# Reading an antibody interface on a PDZ domain

How can an antibody grip a surface that mixes charges, greasy side chains and exposed backbone? The target, a PDZ domain-containing protein from Clupeocephala, offers a helix flanked by loops. Covering its polar groups displaces water, so the binder must supply replacement partners while fitting the shape.

Every structure and binding outcome here is computed, and none is measured. The binder is an antibody Fv, numbered sequentially along each chain, and each mutant is compared with the working design, the best so far.

Target: MSKVIQKKNHWTTKVNECAVLKDARGDLNVQLLGGAENGEFAYIGQVNDGVVVYKNGKLTEGALILEVENLPISGLPLYDVQTVIKNCSGPIRLRTVRQGKR

Starting Fv: VH: QVQLVQSGGGVVQPRRSLRLSCAASGFTLRKEFIHWVRQAPGKGLEWVAVILGSSNRTYYADSVKGRFTVSRDNSKNTLYLQMNSLRAEDTSVYYCARLEELSTPGGGERAALVTWGQGTLVTVSS VL: QPVLTQPPSASGSPGQRVTISCSGSSSDFEYTDMNWYQQLPGTAPKLLIYSNNNRPSGVPDRFSGSKSGTSASLAISGLQSEDEAVYYCAASLGLGRNGVVFGGGTKLTVL

Predicted starting complex, target first:
């Protein structure tokens, strides 16, 4: 695609924000994948739509994770990202971006 | 036996620096989330900082950001709190504490500060 | 900034039941776990209750916790002289926001 088309599409595309509640077991019911130890950006895997509970917003499978609880997580191993989530006992705020492909 | 043994406190003048140590015994510090919590004399507990697992990324309370630095030396199994530009309001007992996972009756796990160091007094006196 | 408010003091006689309240200042505390710490004079804090109502190994069952909405309570039944300590509620709101928020502490006096 030309730069003009990509610029227009990027201009209208924004970061998604959501807050996901933990269930009684402490689970978000959202699979996290990737991470620095796998040579990948962290991203959203399977979202168990029948079980996951949002305070606001919604997650999309495949979305890249930019921040967890206001912490930029770029360059973190997935283990650290998961432990940041475990350290917070309330709703988990996530900033994500859908991977830009047609 | 799992322990965090602290050292390095003392009396210092304002605007000076001090480094506290927190040595781990009975476990390897390398992948642990360790918090620093302080307590002014006669006052309550105040969260100060945390160092994350293997990344060594650190986060700080606004009251100390830019002045305090947490670091980890895995070869000595020891955590350090470097305190610069000290102020009178930094006078406190400083604790290091380990974030640990505990089981719940539902089969889940929850995190809490379980292993605490014995505390180190820092007095900033003009 | 989110605040946990506790009464500064509480008292009771041996054998009595006392409760210590902990009130969160904002909706941020509504879905958070509450932990409780006991601090005996001259010692480091010790985890007493985690995730609202669970006791770590070694904590007697006369200590109990509960949480409803943004408010939590620690109850101590069969009060004993060794329970004289300061008690803190605490909640972790996230490392990128406020870290761990502690209540102001409640000094419990026995007799």
């Amino acid at each position: 695609m030309s730069k003009v088309i990509q610029k227009k599409n990027h201009w209208t595309t924004k970061v998604n924000e959501c807050a996901v509640l933990k269930d009684a077991r402490g689970d978000l019911n959202v699979q996290l994948l990737g991470g620095a130890e796998n040579g990948e950006f962290a991203y959203i895997g399977q979202v168990n739509d029948g079980v996951v509970v949002y305070k606001n917003g919604k997650l999309t499978e495949g979305a890249l994770i930019l921040e967890v609880e206001n912490l930029p997580i770029s360059g973190l191993p997935l283990y650290d990202v998961q432990t940041v989530i475990k350290n917070c006992s309330g709703p988990i705020r996530l900033r994500t971006v859908r991977q830009g492909k047609r | 036996q799992v322990q965090l043994v602290q050292s390095g406190g003392g009396v210092v003048q304002p605007r000076r620096s001090l480094r506290l140590s927190c040595a781990a015994s009975g476990f390897t510090l390398r992948k642990e989330f360790i918090h620093w919590v302080r307590q002014a004399p006669g006052k309550g507990l105040e969260w100060v900082a945390v160092i994350l697992g293997s990344s060594n990324r650190t986060y700080y309370a606004d009251s100390v950001k830019g002045r305090f630095t947490v670091s980890r030396d895995n070869s000595k199994n020891t955590l350090y709190l470097q305190m610069n530009s000290l102020r009178a309001e930094d006078t406190s007992v400083y604790y290091c504490a380990r974030l640990e996972e505990l089981s719940t009756p539902g089969g889940g796990e929850r995190a809490a500060l379980v292993t605490w160091g014995q505390g180190t007094l820092v007095t900033v006196s003009s | 900034q989110p605040v946990l408010t506790q009464p500064p003091s509480a008292s009771g006689s041996p054998g009595q039941r006392v409760t210590i309240s902990c009130s969160g200042s904002s909706s941020d505390f509504e879905y958070t776990d509450m932990n409780w710490y006991q601090q005996l004079p001259g010692t480091a804090p010790k985890l007493l209750i985690y995730s609202n109502n669970n006791r770590p190994s070694g904590v007697p069952d006369r200590f109990s916790g509960s949480k409803s909405g943004t408010s939590a309570s620690l109850a101590i039944s069969g009060l004993q002289s060794e329970d004289e300590a300061v008690y803190y509620c605490a909640a972790s709101l996230g490392l990128g926001r406020n870290g761990v928020v502690f209540g102001g502490g409640t000094k419990l006096t026995v007799l």

## Heavy-chain Arg57 to Asp, light-chain Ser92 to Trp

What do an acid in CDR-H2 and a large ring in CDR-L3 do?

Prediction: The mutant is far less likely to bind, by the model, and yields no reliable pose. Originally, Arg57 hydrogen-bonds to the backbone of target Pro72 and Ser74, and Ser92 to target Asn87 and Ser89. Asp cannot donate as Arg does, and Trp may be too bulky.

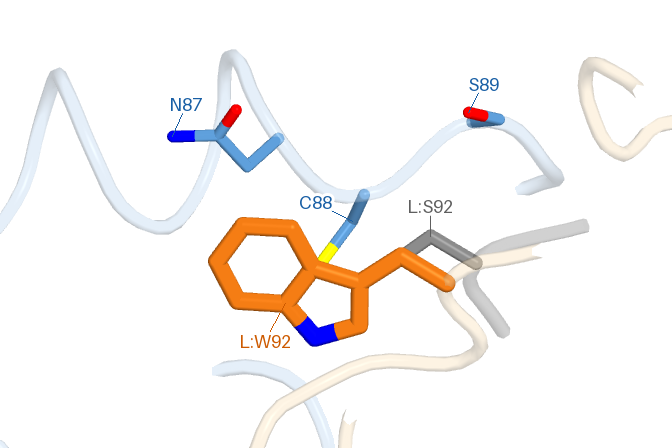
Light-chain Ser92 to Trp near target Asn87, Cys88 and Ser89, with the old side chain gray, the new one orange and target residues blue. In every panel, a dashed line is a polar contact in that particular model; only those that persist from model to model count as bonds in the text.

## Light-chain Tyr31 to Asp and Ser92 to Gln

How do these polar mutations in CDR-L1 and CDR-L3 fare?

Prediction: The modelled interface improves, and this becomes the working design. Asp31 keeps tyrosine's packing against target Leu21 and Pro91 and adds a salt bridge to target Lys55. Gln92 retains bonds to the backbone of target Asn87 and Ser89, though it loses others. The charge pairing plausibly helps, but neither mutation is tested alone.

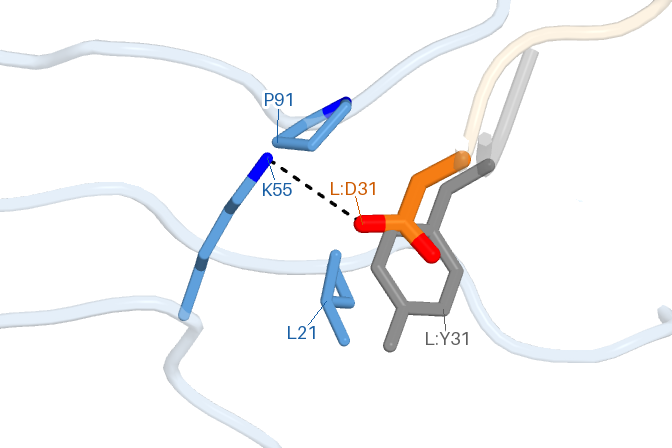
Light-chain Tyr31 to Asp beside target Leu21, Lys55 and Pro91.

## Heavy-chain Leu102 to Phe and Ala111 to Pro

What follows from adding rings to CDR-H3?

Prediction: The mutant is predicted to bind worse. Position 102 stays out of steady contact, while 111 goes from grazing target Lys86 to packing against target Ser89. Heavy-chain Glu101 loses its salt bridge to target Lys86, and Gly106 and Gly107 their bonds to target Arg25, suggesting a shifted loop.

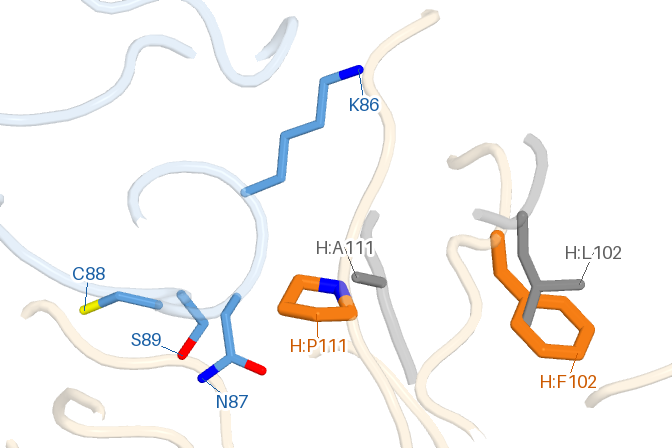
Heavy-chain Ala111 to Pro and Leu102 to Phe, with target Lys86 through Ser89.

## Heavy-chain Phe33 to Trp and Gly107 to Ala

How does extra bulk in CDR-H1 and CDR-H3 affect binding?

Prediction: Predicted binding is much weaker, with no dependable pose. In the working design, Phe33 rests on target Thr83 and Val84, and Gly107 bonds through its backbone to target Arg25. Either enlargement could upset the fit.

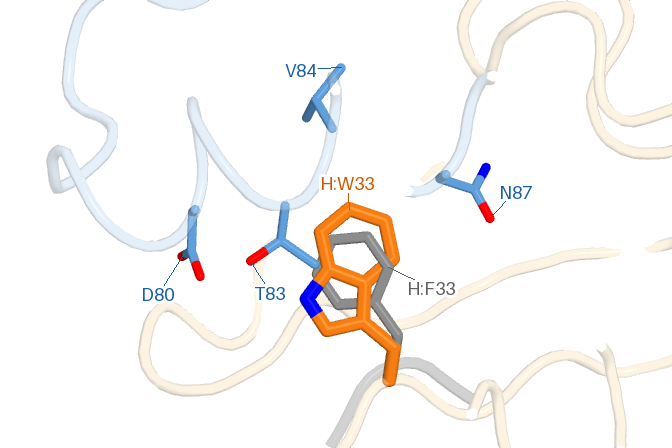
Heavy-chain Phe33 to Trp near target Thr83 and Val84.

## Light-chain Thr32 to His and Leu93 to Lys

What happens with these mutations in CDR-L1 and CDR-L3?

Prediction: The modelled interface deteriorates. His32 packs against target Gly90 as Thr did, and Lys93, like Leu, only skims the target. Heavy-chain backbone bonds to target Tyr79 and Arg25 disappear, which the local contacts do not explain.

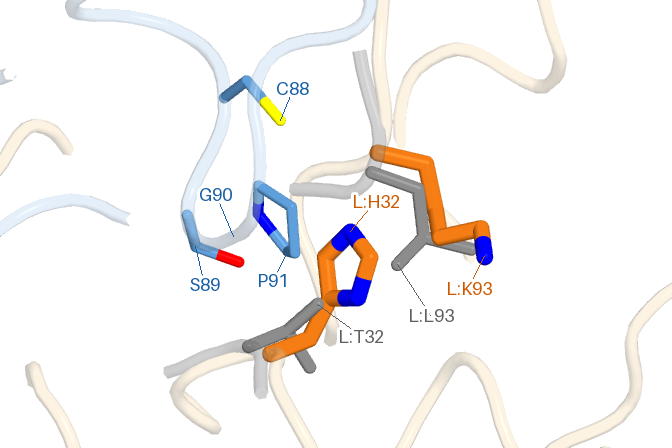
Light-chain Thr32 to His and Leu93 to Lys, with target Cys88 through Pro91.

## Light-chain Ser27 to Asn and Gly94 to Lys

What do longer side chains do at these CDR-L1 and CDR-L3 positions?

Prediction: The pair is predicted to destabilize the complex greatly, leaving no trustworthy pose. Ser27 only brushes target Lys55, and Gly94 target Glu69 and Cys88. Glycine may matter for the space or backbone freedom it provides.

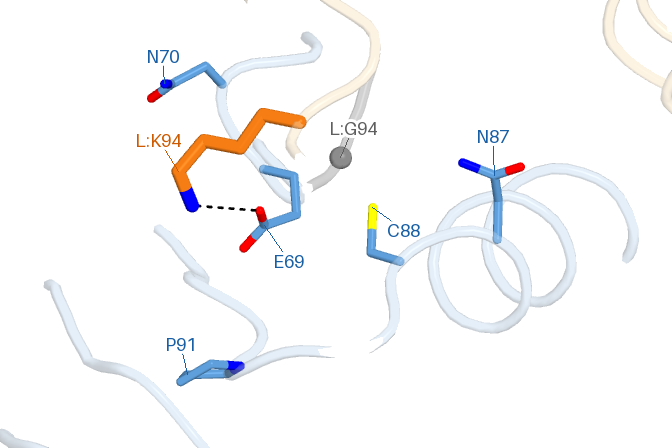
Light-chain Gly94 to Lys near target Glu69, Asn87 and Cys88.

## Light-chain Thr32 to Tyr and Gly99 to Ala

How do a ring in CDR-L1 and a methyl group in CDR-L3 fare?

Prediction: The mutant is predicted to bind better and becomes the working design. Tyr32 extends packing from target Gly90 to Cys88 and Pro91, as a broad ring can on a loop surface. Position 99, previously without steady contact, now bonds through its backbone to target Asn87. Light-chain Gln92 and Leu93 also gain bonds to that asparagine. Either mutation may contribute.

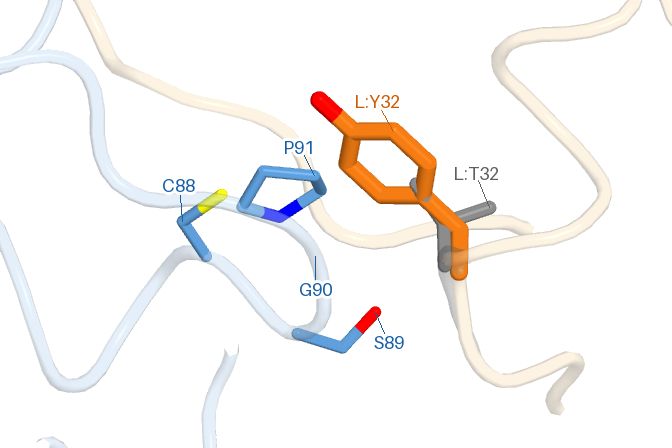
Light-chain Thr32 to Tyr beside target Cys88, Gly90 and Pro91.

## Heavy-chain Gly53 to Arg, light-chain Arg97 to Ser

What comes of adding an arginine to CDR-H2 and removing one from CDR-L3?

Prediction: Predicted binding is essentially unchanged, and the working design stays. Where Gly53 grazes target Asp80, Arg53 makes a backbone bond to it and packs against target Tyr79 and Thr83. Repulsion from nearby target Lys86 may offset this. Position 97 loses only a faint contact with target Glu69.

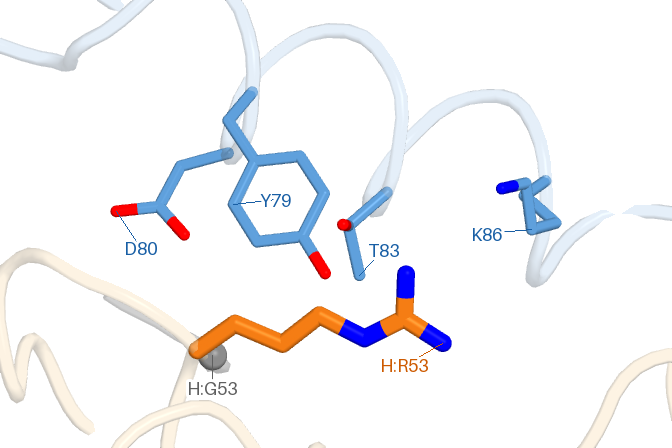
Heavy-chain Gly53 to Arg among target Tyr79, Asp80, Thr83 and Lys86.

## Heavy-chain Ser54 to Gly, light-chain Ala99 to Thr

What if a CDR-H2 residue shrinks while a CDR-L3 residue grows?

Prediction: The mutant is less likely to bind, by the model. Gly54 preserves serine's backbone bond to target Asp80, but Thr99 loses alanine's to target Asn87. The branched side chain may fit less well.

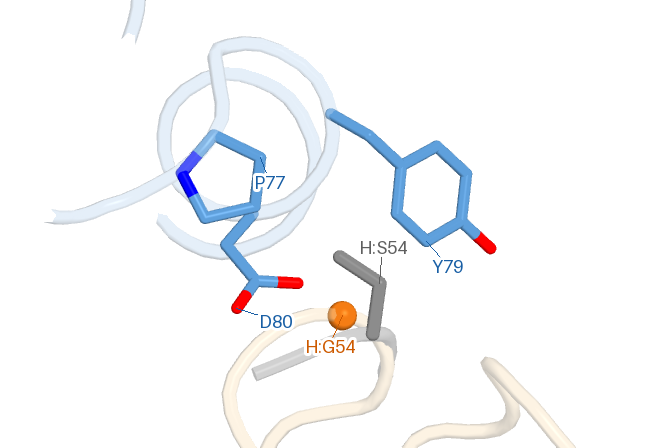
Heavy-chain Ser54 to Gly near target Pro77, Tyr79 and Asp80.

## Heavy-chain Phe33 to Thr and Gly108 to Glu

How do polar replacements in CDR-H1 and CDR-H3 fare?

Prediction: The modelled interface deteriorates sharply. Thr33 still meets target Thr83, and position 108 goes from brushing target Arg25 to packing against target Ala24. However, heavy-chain Ser54 and Ser55 lose backbone bonds to target Asp80. Phe33 may be the size that seats neighboring CDR-H2.

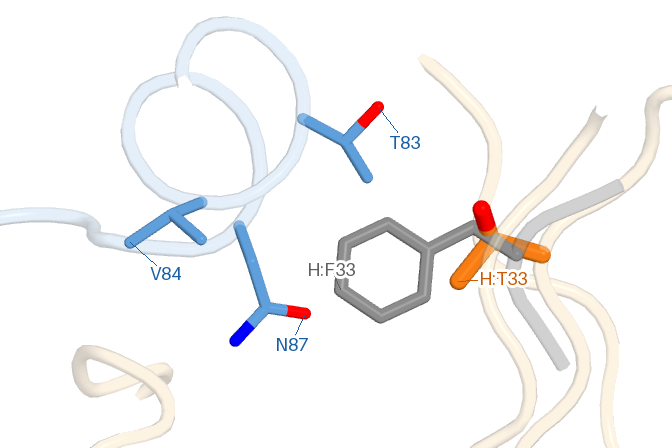
Heavy-chain Phe33 to Thr near target Thr83, Val84 and Asn87.

## Heavy-chain Leu52 to Asn and Gly107 to Ala

What do an amide in CDR-H2 and a methyl group in CDR-H3 do?

Prediction: The mutant is predicted to bind far worse. Leu52 packs against target Leu76, Asp80 and Val84, whereas Asn only grazes Val84, and neighboring bonds to Asp80 vanish. A polar amide probably suits this greasy patch poorly. Ala107, like Gly, only skims target Arg25.

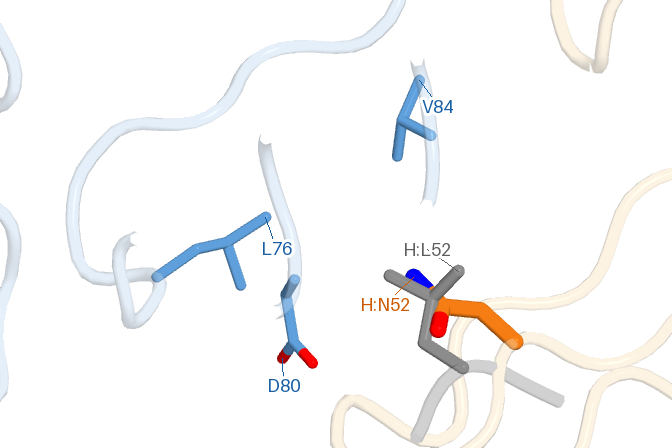
Heavy-chain Leu52 to Asn beside target Leu76, Asp80 and Val84.

## Heavy-chain Lys31 to Met, light-chain Asp33 to Phe

What follows from removing charges in CDR-H1 and CDR-L1?

Prediction: Predicted binding is weaker. Met31 keeps the packing and backbone bond to target Tyr79, and Phe33 keeps those to target Ser89, adding another bond. Yet light-chain Tyr32 leaves target Cys88 and Ala99 loses its bond to target Asn87, perhaps because the new ring displaces its neighbors.

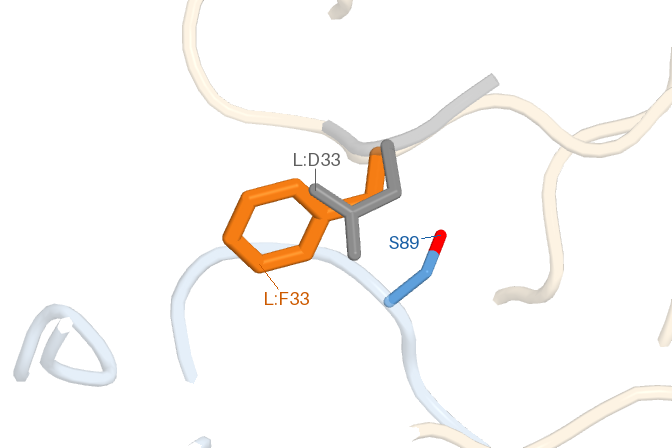
Light-chain Asp33 to Phe beside target Ser89.

## Light-chain Gly94 to Asn and Leu95 to Ile

How do these adjacent CDR-L3 mutations fare?

Prediction: They are predicted to destabilize the complex substantially. Asn94 replaces glycine's faint contacts with hydrogen bonds to target Glu69 and the backbone of Ser89 through Pro91. But Ile95 loses leucine's packing on target Leu71 and Val84, and heavy-chain His35 loses its bond to target Asn87. The new bonds seem to come at the expense of overall fit.

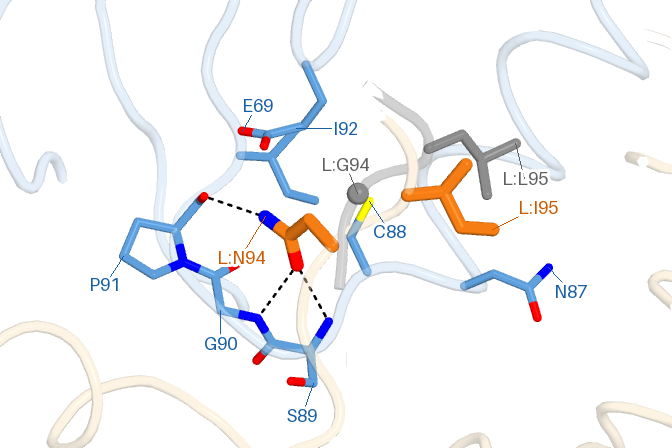
Light-chain Gly94 to Asn and Leu95 to Ile, with target Glu69 and Asn87 through Ile92.

## Heavy-chain Glu109 to Asn, light-chain Leu93 to Pro

What do an amide in CDR-H3 and a proline in CDR-L3 do?

Prediction: The mutant is much less likely to bind, by the model. Position 109 goes from grazing target Arg25 to bonding with its backbone. Pro93 loses leucine's backbone bond to target Asn87, and light-chain Gln92 loses a bond there too. Proline, rigid and lacking an amide hydrogen, may distort this network.

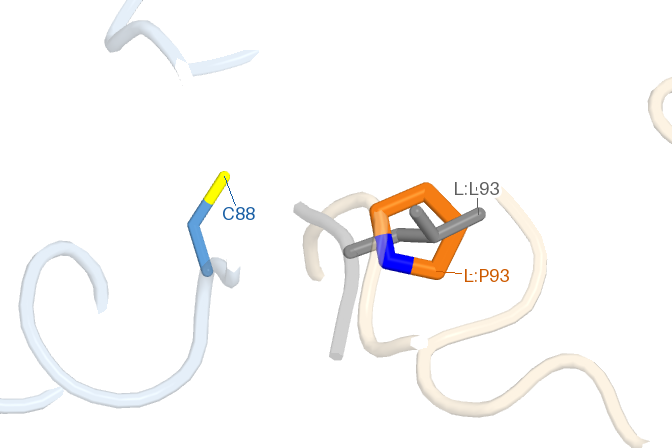
Light-chain Leu93 to Pro near target Cys88.

## Heavy-chain Glu109 to Thr, light-chain Gly94 to Arg

What happens when CDR-H3 sheds a negative charge and CDR-L3 gains a positive one?

Prediction: The modelled interface deteriorates greatly. Thr109 gains a backbone bond to target Arg25. Arg94 forms a salt bridge with target Glu69 but lies near the like-charged target Arg93, and light-chain Gln92 and Leu93 lose bonds to target Asn87. Again, replacing Gly94 may unsettle the loop.

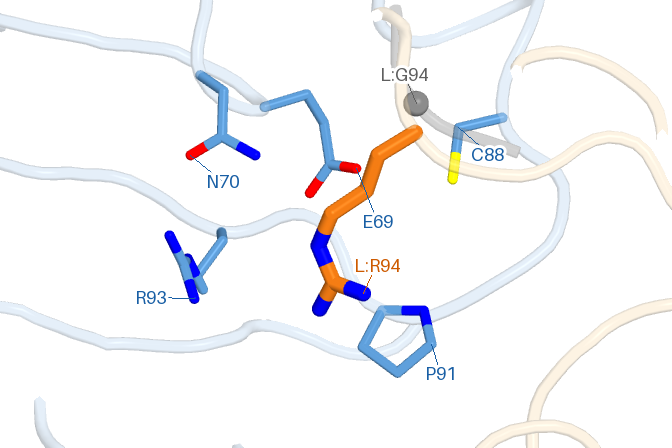
Light-chain Gly94 to Arg among target Glu69, Cys88 and Arg93.

## Light-chain Tyr32 to Pro and Leu95 to Ile

How does reshaping these CDR-L1 and CDR-L3 residues affect binding?

Prediction: Predicted binding is far weaker, and no convincing pose emerges. Proline probably cannot match Tyr32's coverage of target Cys88, Gly90 and Pro91. Isoleucine branches nearer the backbone than Leu95 and may miss target Leu71 and Val84.

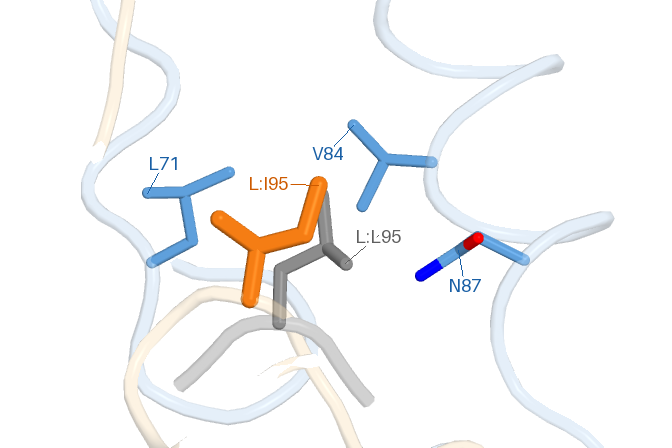
Light-chain Leu95 to Ile near target Leu71, Val84 and Asn87.

## Heavy-chain Lys31 to Ile and Glu101 to Leu

How do hydrophobic replacements in CDR-H1 and CDR-H3 fare?

Prediction: The mutant is predicted to bind worse. Ile31 loses lysine's packing and backbone bond to target Tyr79. Leu101 still packs against target Lys86 but cannot form glutamate's salt bridge. Either loss could matter.

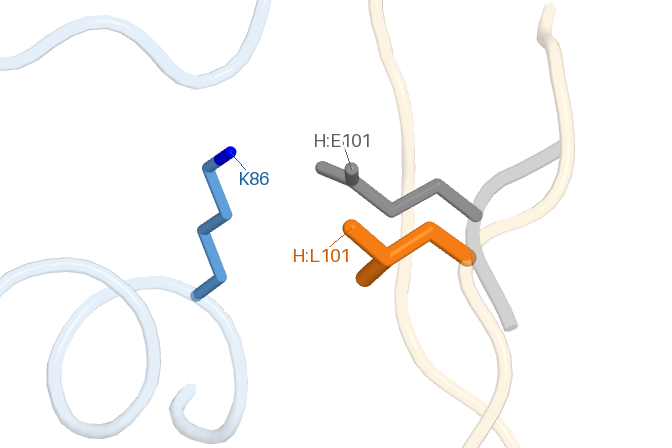
Heavy-chain Glu101 to Leu beside target Lys86.

## Heavy-chain Leu52 to Trp and Arg57 to Tyr

What do aromatic side chains do in CDR-H2?

Prediction: They are predicted to destabilize the complex severely. Trp52 keeps target Val84 but trades target Leu76 and Asp80 for Leu71. Tyr57 still packs against target Leu76 but lacks arginine's bonds to the backbone of target Pro72 and Ser74. Heavy-chain Ser55 and His35 also lose their bonds, suggesting that the rings shift the pose.

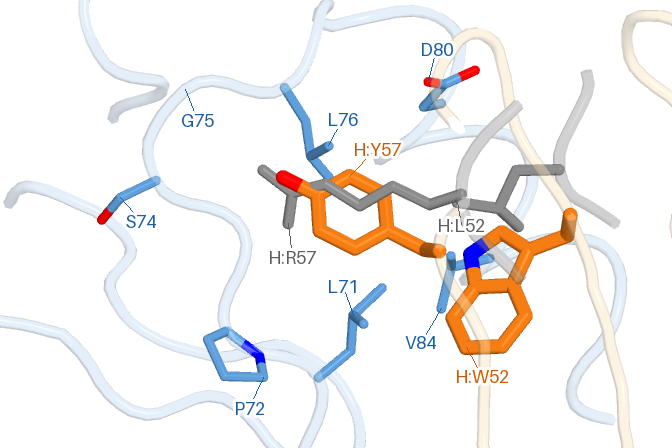
Heavy-chain Arg57 to Tyr and Leu52 to Trp, with target Pro72, Ser74, Leu76 and Val84.

## The resulting design

The best design carries four light-chain mutations: Tyr31 to Asp, Thr32 to Tyr, Ser92 to Gln and Gly99 to Ala. It is predicted to bind far better than the start, with moderate confidence in the modelled interface.

Final Fv: VH: QVQLVQSGGGVVQPRRSLRLSCAASGFTLRKEFIHWVRQAPGKGLEWVAVILGSSNRTYYADSVKGRFTVSRDNSKNTLYLQMNSLRAEDTSVYYCARLEELSTPGGGERAALVTWGQGTLVTVSS VL: QPVLTQPPSASGSPGQRVTISCSGSSSDFEDYDMNWYQQLPGTAPKLLIYSNNNRPSGVPDRFSGSKSGTSASLAISGLQSEDEAVYYCAAQLGLGRNAVVFGGGTKLTVL

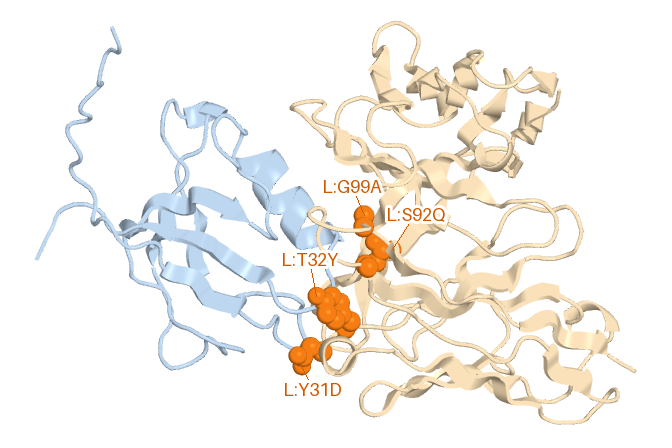
The final complex, with the target pale blue, the binder pale orange and side chains that differ from the start as orange spheres.

## What this target wants

The predictions favor hydrogen bonds around target Asn87, supplied by heavy-chain His35, light-chain Gln92 and the backbones of light-chain Leu93 and Ala99. They also favor acids facing the target's lysines: light-chain Asp31 at Lys55 and heavy-chain Glu101 at Lys86. Heavy-chain Arg57 supplies donors to the backbone of target Pro72 and Ser74, while heavy-chain Ser54 and Ser55 hold target Asp80.

For packing, the predictions favor leucines at heavy-chain 52 and light-chain 95 over target Leu71, Leu76 and Val84. They prefer phenylalanine at heavy-chain 33 against target Thr83, and tyrosine at light-chain 32 across target Cys88, Gly90 and Pro91.

Because the mutations come in pairs, individual effects remain inferences. Still, the predictions disfavor replacing light-chain Gly94 or heavy-chain Gly107, putting proline at light-chain 32 or 93, and gaining a local contact at the cost of the bonds around target Asp80 and Asn87.